Biochemist: The target is the ATP-dependent Clp protease ATP-binding subunit ClpA from Actinomycetota.

Target sequence: MFERFQANARQVVVQAQEEARSLDHDYIGTEHLLLALLRQPDSVGGRILTRHGLDHDRARDMIARLLDASAPDRLDAQALEAIGIDLDVVREKVEAVFGRGALDRERRPRRGKPWFLGGDHIPFSGRAKKVLELSLREAVALKHNHISDGHILLGLLREGEGLAARVLADSGLAFDSLRTEIRSELA

Starting minibinder: SSKKKEKLEAELKELLKSAMDRFMKVAKELGEDEAEKYMQSFLAYDDDDDDESFFNFDDEDEDEIDKLYRLVTIFLILAIIFEDELRKRKKKQQ

Modelled complex:
């Protein structure tokens, strides 16, 4: 059964860890599977996405923007200065209540889960695992005896709720049309 | 139909057996103690707002086919990860 993952699909799984590491993320999410697909422009998944104008740089920039937008964290220093707020005064007030360094954040990825190997393995999120499950379901439904990177792309579209699906939708891709195109090239 | 579902269930059980056998081979080559540590980290992570863990198999109402898909997926992913680790170790020896 391990033969069911073709080399290009296995590479997506392996490369997703490197994509998460390069972004200093402590998880492998659906967005990292998408970025890994985009590292393979000659495979079905990467080729189709590239044909529609999505490449690795664009997807990475969209992921960064979406993650920043979902962090309800702080006002931009430039915007605060425009309305007359002094950041040093704000920092003093926060540090008086919460302690020195409360507004200072390490740029390191979070290490919230125990990692018992001395290695670099980053855990898959629940949605990323679901994408890979759906990839298997798509291959079985198509009566294929293998999973390719194209099936992983079908899994991303079918999962539909993670950050990868959001990037695909924000890129203007029509999911039904894209599914048909992918299935046609996998036949 | 009930007949199609029974055929799919049988196919998934065969896939599961094959995936488990492949995983056990790779885990033995990696070293069973290290393989257990990898598996522990893989199974423990739950970062989503979803209320269901990918590894919750206790739900009586969940369809057996859905459970089988998740189990096959687990062992396929673990086998890929462990083969990559073995590949990295061999490359280091070159």
């Amino acid at each position: 059964m391990f033969e069911r993952f073709q080399a290009n699909a296995r590479q997506v799984v392996v490369q997703a860890q490197e994509e998460a590491r390069s972004l200093d993320h402590d998880y492998i999410g659906t967005e990292h599977l998408l970025l890994a697909l985009l590292r393979q422009p000659d495979s079905v998944g990467g080729r189709i996405l590239t044909r529609h104008g999505l490449d690795h740089d664009r997807a990475r920039d969209m992921i960064a923007r979406l993650l920043d937008a979902s962090a309800p964290d702080r006002l931009d220093a430039q915007a605060l200065e425009a309305i007359g707020i002094d950041l040093d005064v704000v920092r003093e007030k926060v540090e008086a209540v919460f302690g020195r360094g409360a507004l200072d954040r390490e740029r390191r990825p979070r290490r919230g889960k125990p990692w018992f190997l001395g290695g670099d393995h980053i855990p898959f999120s629940g949605r990323a695992k679901k994408v890979l499950e759906l990839s298997l379901r798509e291959a079985v439904a198509l009566k294929h005896n293998h999973i390719s990177d194209g099936h992983i792309l079908l899994g991303l579209l079918r999962e539909g709720e993670g950050l990868a699906a959001r990037v695909l939708a924000d890129s203007g891709l029509a999911f039904d049309s894209l599914r048909t195109e992918i299935r046609s090239e996998l036949a | 139909s009930s007949k199609k579902k029974e055929k799919l269930e049988a196919e998934l059980k065969e896939l599961l057996k094959s995936a488990m056998d492949r995983f056990m081979k790779v885990a033995k080559e990696l070293g069973e103690d290290e393989a257990e540590k990898y598996m522990q980290s893989f199974l423990a992570y739950d970062d989503d707002d979803d209320d269901e863990s990918f590894f919750n198999f206790d739900d009586e109402d969940e369809d057996e086919i859905d459970k089988l898909y998740r189990l096959v997926t687990i062992f396929l992913i673990l086998a890929i990860i462990f083969e990559d680790e073995l590949r990295k170790r061999k490359k280091k020896q070159q």

Structural biologist: All structures and binding effects here are computed predictions, not experimental findings.

Biochemist: Is the variant carrying E34K, Y45L and A79V a stronger binder?

Structural biologist: No, it is predicted to bind about as well, so the starting design remains the incumbent. In the binder's loop, Leu45 keeps tyrosine's contact with target Pro123 but loses Ser125. Val79 gains target Phe2, perhaps compensating, while position 34 stays out of contact.

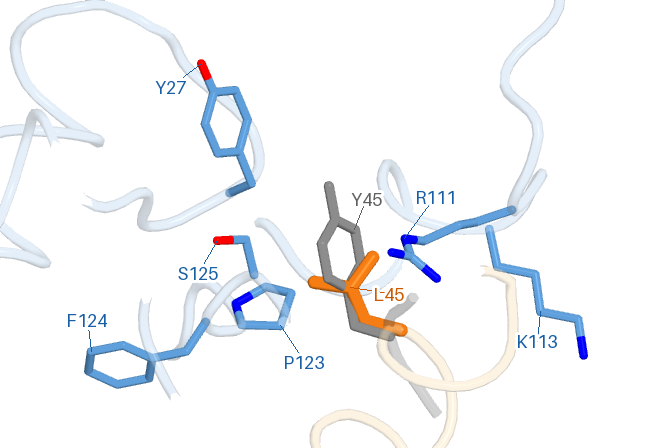
Y45L near target Pro123, Phe124 and Ser125, with the old side chain gray, the new one orange and target residues blue. Each close-up shows one of several predicted models, with close polar atoms joined by dashes; the text counts only contacts that most of the models share.

Biochemist: Do A44F and R70K improve on the incumbent?

Structural biologist: Yes, predicted binding improves, and both carry forward. The contacts hardly explain it. Phe44, in the second helix, finds no steady partner, and Lys70, in the third, meets target Glu133 as arginine did. The binder shifts, with its Tyr38 replacing Gln40 against target Phe116.

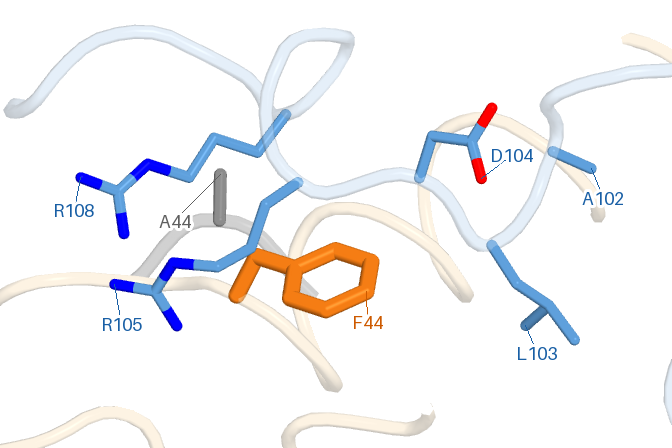
A44F near target Leu103, Asp104 and Arg105, with the old binder overlaid on the new pose.

Biochemist: What would you expect from K5Y, E36V and D51G?

Structural biologist: Roughly unchanged binding, so the incumbent stays. None of these positions steadily touches the target before or after, which may explain the tolerance.

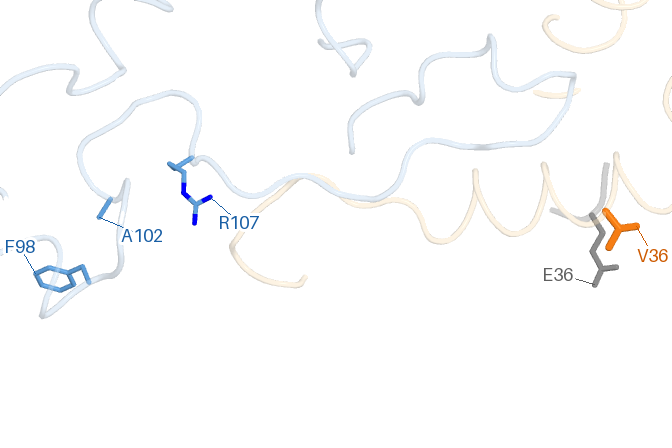
E36V near target Phe98, Ala102 and Arg107.

Biochemist: Does binding survive E36Y and F82A intact?

Structural biologist: Yes, it is predicted to hold, without displacing the incumbent. Both helical positions remain out of contact, although the pose shifts and binder Tyr38 leaves target Phe116.

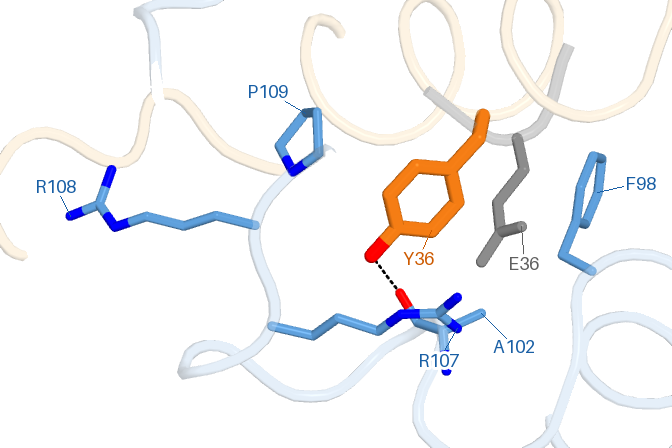
E36Y near target Phe98, Arg107 and Arg108.

Biochemist: Would E36M, Y38H and D63T be preferred over the incumbent?

Structural biologist: No, neither design is predicted to bind better, so these are set aside. In the second helix, His38 gives up tyrosine's packing on target Phe116 but hydrogen-bonds to target His121, as binder Ser41 now does. That may be an even trade. The other replacements make no steady contact.

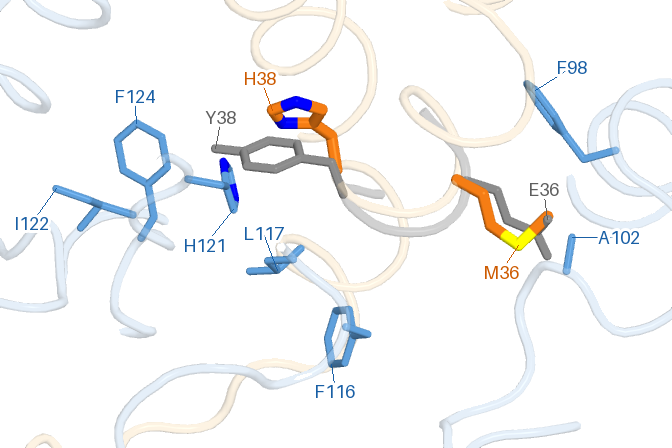
Y38H and E36M near target Phe98, Phe116 and His121.

Biochemist: Is the Y38H, D46G and F54V variant stronger?

Structural biologist: Yes, it is predicted to be stronger and becomes the incumbent. His38 now rests on target Leu117. In the loop, Gly46 skims target residues 123 to 125, while Val54 keeps target Lys129 and trades Lys130 and Glu133 for Gly126. Binder Gln40 regains target Phe116, and Ser41 hydrogen-bonds to target His121. Smaller side chains may let the loop settle closer, but no single replacement can take the credit.

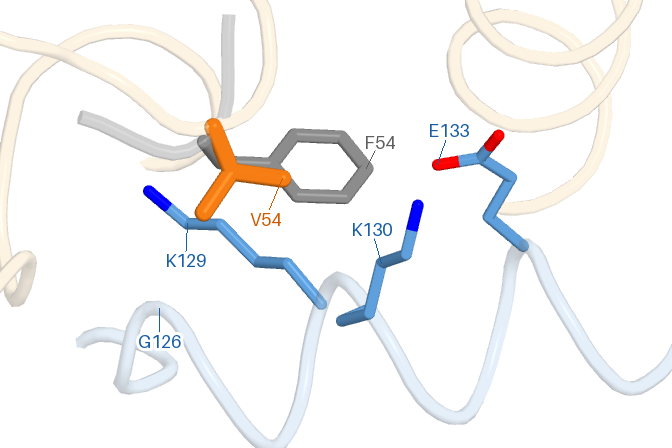
F54V near target Gly126, Lys129, Lys130 and Glu133.

Biochemist: Compared with that, do Q40Y and F55T improve binding?

Structural biologist: No, predicted binding declines, and both are dropped. Gln40 lies against target Phe116, whereas tyrosine only grazes target Arg111. Phe55 packs on target Lys129, whose long aliphatic stem suits a ring, but threonine scarcely reaches it. Either loss could matter.

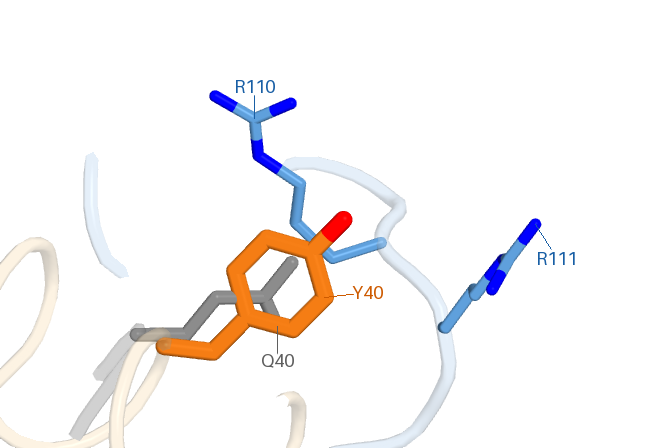
Q40Y near target Arg110 and Arg111, with the old binder overlaid.

Biochemist: What would you expect from L15I and L76M?

Structural biologist: Much the same binding, leaving the incumbent in place. Ile15, in the first helix, still touches target Phe2. Met76, in the third, keeps target Phe5 and exchanges Arg4 for Phe2. This aromatic patch seems to accept similarly sized hydrophobic groups.

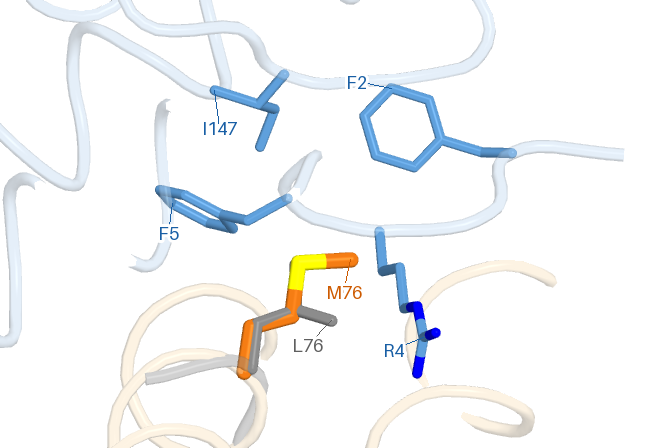
L76M near target Phe2, Arg4 and Phe5, with the old binder overlaid.

Biochemist: Does binding survive H38M, G46P and L76A?

Structural biologist: No, it weakens in the prediction, so the incumbent stays. Met38 keeps target Leu117 and adds His121, and Ala76 touches target Phe2 and Phe5, though with little bulk. Pro46 loses glycine's light contacts, and binder Lys37 and Gln40 leave target Phe116. Proline may constrain the loop, but its effect isn't isolated.

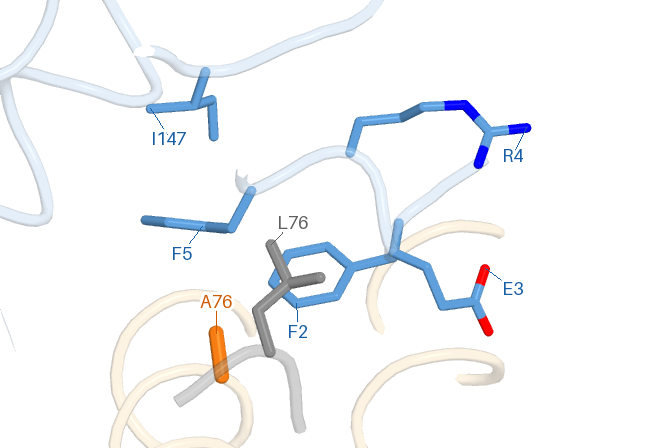
L76A near target Phe2, Arg4 and Phe5.

Biochemist: Would D33K with Y45L be preferred?

Structural biologist: No, the incumbent is predicted to bind better. Position 33 has no steady partner either way. Binder Tyr45 by now packs against target Lys113, Pro114, Phe116 and Pro123, with a backbone hydrogen bond to Lys129. Leucine reaches only target Gly112. Its earlier tolerance may reflect how much less tyrosine touched in the starting design.

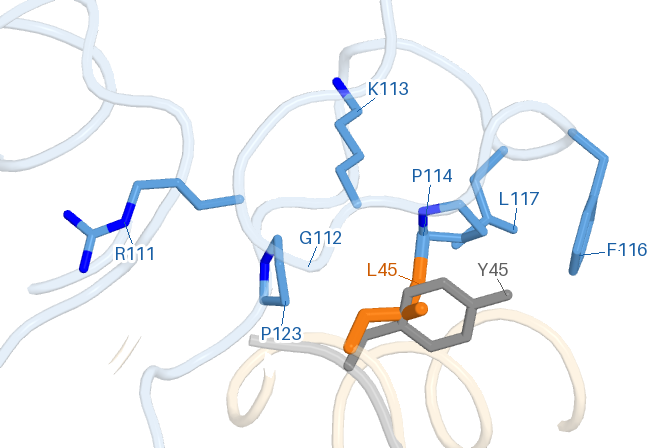
Y45L near target Gly112, Pro114, Phe116 and Pro123.

Biochemist: Is the F42S, D47S and D50E variant stronger?

Structural biologist: No, it is predicted to be weaker and is discarded. Binder Phe42, in the second helix, packs on target Phe124 and Lys129, with a backbone hydrogen bond to the latter. Serine loses that hold, which is the likeliest cause, since loop positions 47 and 50 have little or no contact to lose.

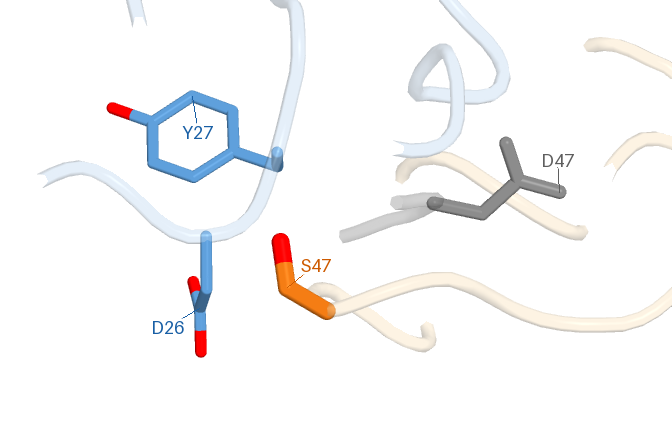
D47S near target Asp26 and Tyr27, with the old binder overlaid.

Biochemist: Do Y45G and L76Q improve on the incumbent?

Structural biologist: No, computed binding declines, so neither is kept. Without the ring, Gly45 merely brushes target Pro123. Gln76 keeps target Phe5 but loses Arg4, and puts a polar amide against an aromatic surface. Both could contribute.

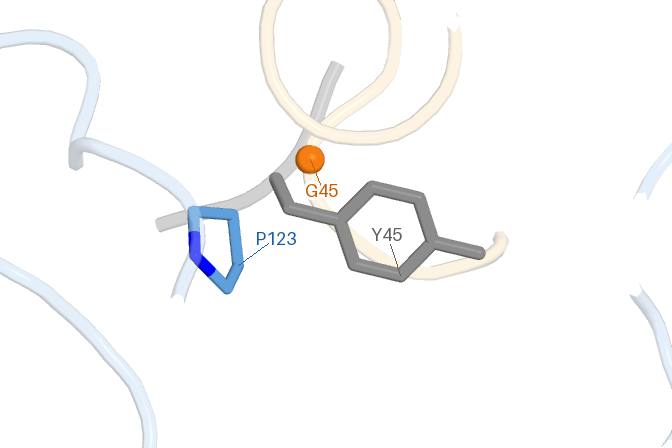
Y45G near target Pro123, with the old binder overlaid.

Biochemist: What would you expect from Y45E, I77L and E83Q?

Structural biologist: Expect far weaker binding, so the incumbent stands. Glu45 retains only target Pro123, and a carboxylate is probably a poor substitute for a ring among prolines and phenylalanine. In the third helix, Leu77 keeps target Val13 and Leu132 but loses Phe5, and Gln83 loses a faint contact with target Arg10. The large drop may be cumulative.

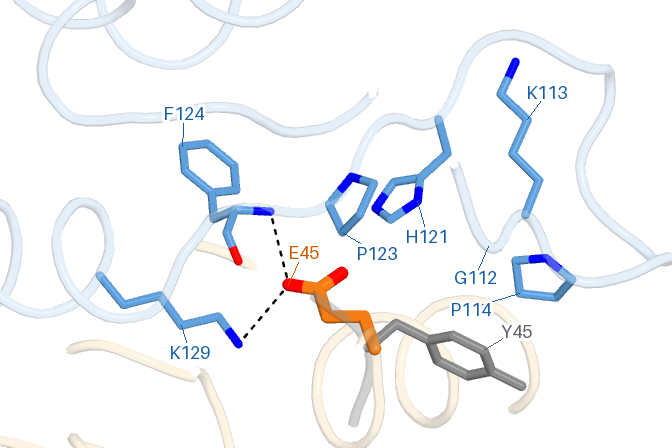
Y45E near target Lys113, Pro114, Pro123 and Lys129.

Biochemist: Does binding survive Y45G, V54M and L76M?

Structural biologist: No, it is predicted to weaken, and they are dropped. Met76 preserves leucine's contacts, and Met54 keeps target Lys129 while trading Gly126 for Lys130 and Glu133. Gly45 retains the backbone hydrogen bond but none of the packing, suggesting that this bond alone is insufficient.

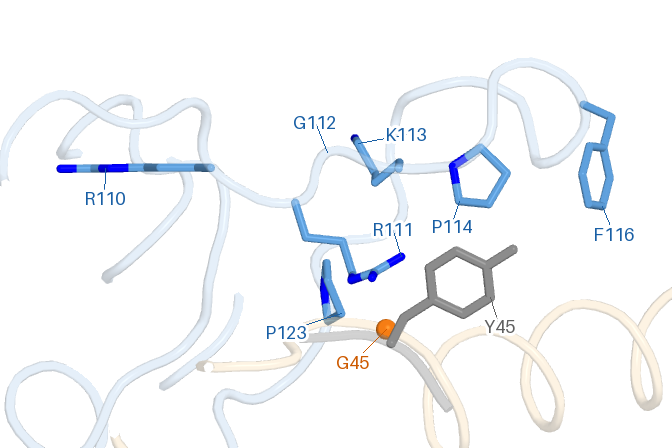
Y45G near target Lys113, Pro114, Phe116 and Pro123.

Biochemist: Would Y45L, L76Q and I77T be preferred?

Structural biologist: No, the predictions favor the incumbent. Leu45 keeps only target Pro123 and the backbone bond to Lys129. Thr77 loses target Phe5 and scarcely reaches Val13 and Leu132. Gln76 stays on Phe5 and hydrogen-bonds to the backbone of target Glu3, apparently too little to repay the lost hydrophobic packing.

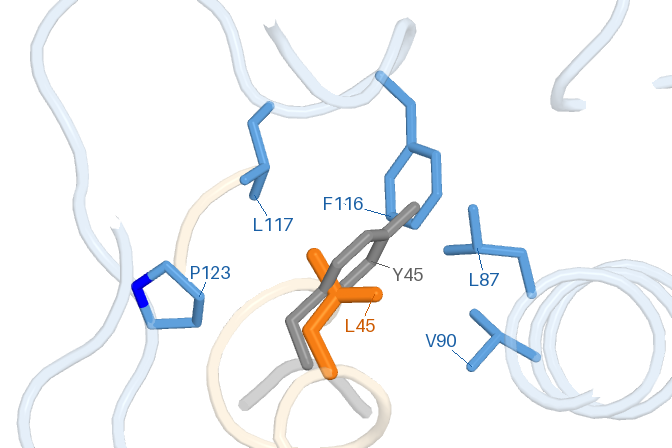
Y45L near target Phe116, Leu117 and Pro123, with the old binder overlaid.

Biochemist: Is the D51F and I80V variant stronger?

Structural biologist: No, it is predicted to be weaker and is not adopted. Val80, in the third helix, keeps isoleucine's partners, target Phe5, Arg10 and Val13, with one carbon fewer. Phe51, in the loop, gains target Lys129 as binder Phe55 loses it, and Tyr45 leaves target Lys113. Looser packing or a rearranged loop could be responsible.

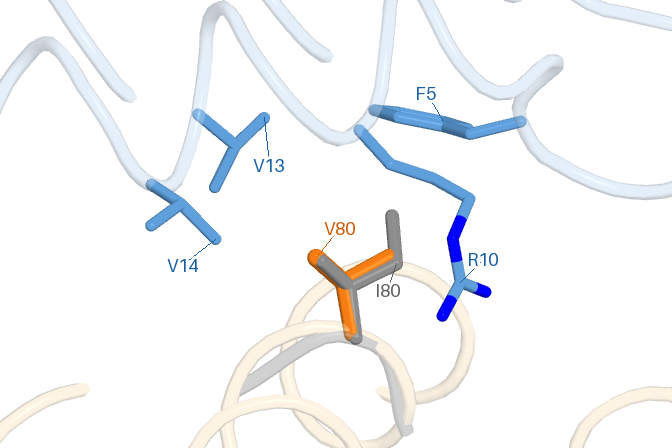
I80V near target Phe5, Arg10 and Val13, with the old binder overlaid.

Biochemist: Which design comes out best overall?

Structural biologist: The one carrying Y38H, A44F, D46G, F54V and R70K. It has a confidently modelled interface and is predicted to bind better than the start.

Final sequence: SSKKKEKLEAELKELLKSAMDRFMKVAKELGEDEAEKHMQSFLFYGDDDDDESVFNFDDEDEDEIDKLYKLVTIFLILAIIFEDELRKRKKKQQ

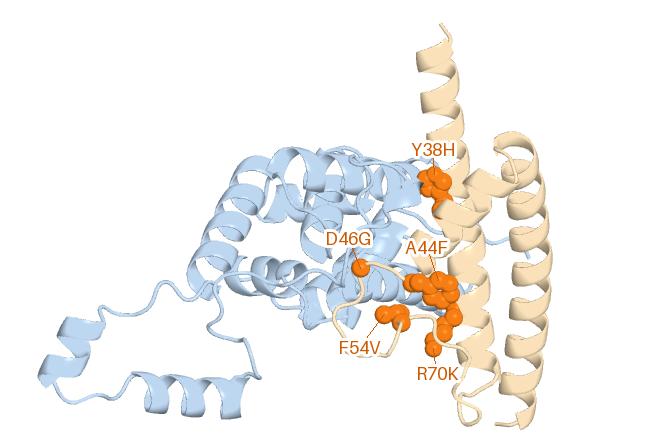
The final complex, with the target pale blue, the binder pale orange and side chains that differ from the start as orange spheres.

Biochemist: What does this target want from a binder?

Structural biologist: The predictions favor aromatic rings at binder positions 42, 45 and 55, against target Pro114, Phe116, Pro123, Phe124 and Lys129. Nearby, binder Lys37, His38 and Gln40 cover target Phe116 and Leu117, and Ser41 hydrogen-bonds to target His121. Small residues at loop positions 46 and 54 suit the best design.

On the third helix, they favor leucine or methionine at 76 and isoleucine at 77 and 80, facing target Phe5, Val13 and Leu132. Binder Tyr69, Val72 and Thr73 extend the packing toward target Leu136, and Asp66 forms a salt bridge with target Arg137, though these go untested. Position 36 tolerates varied side chains.

The predictions argue against removing those rings, especially Tyr45 once it is fully engaged, and against small or polar residues at 76 and 77. Because the replacements come in groups, each individual preference remains an inference.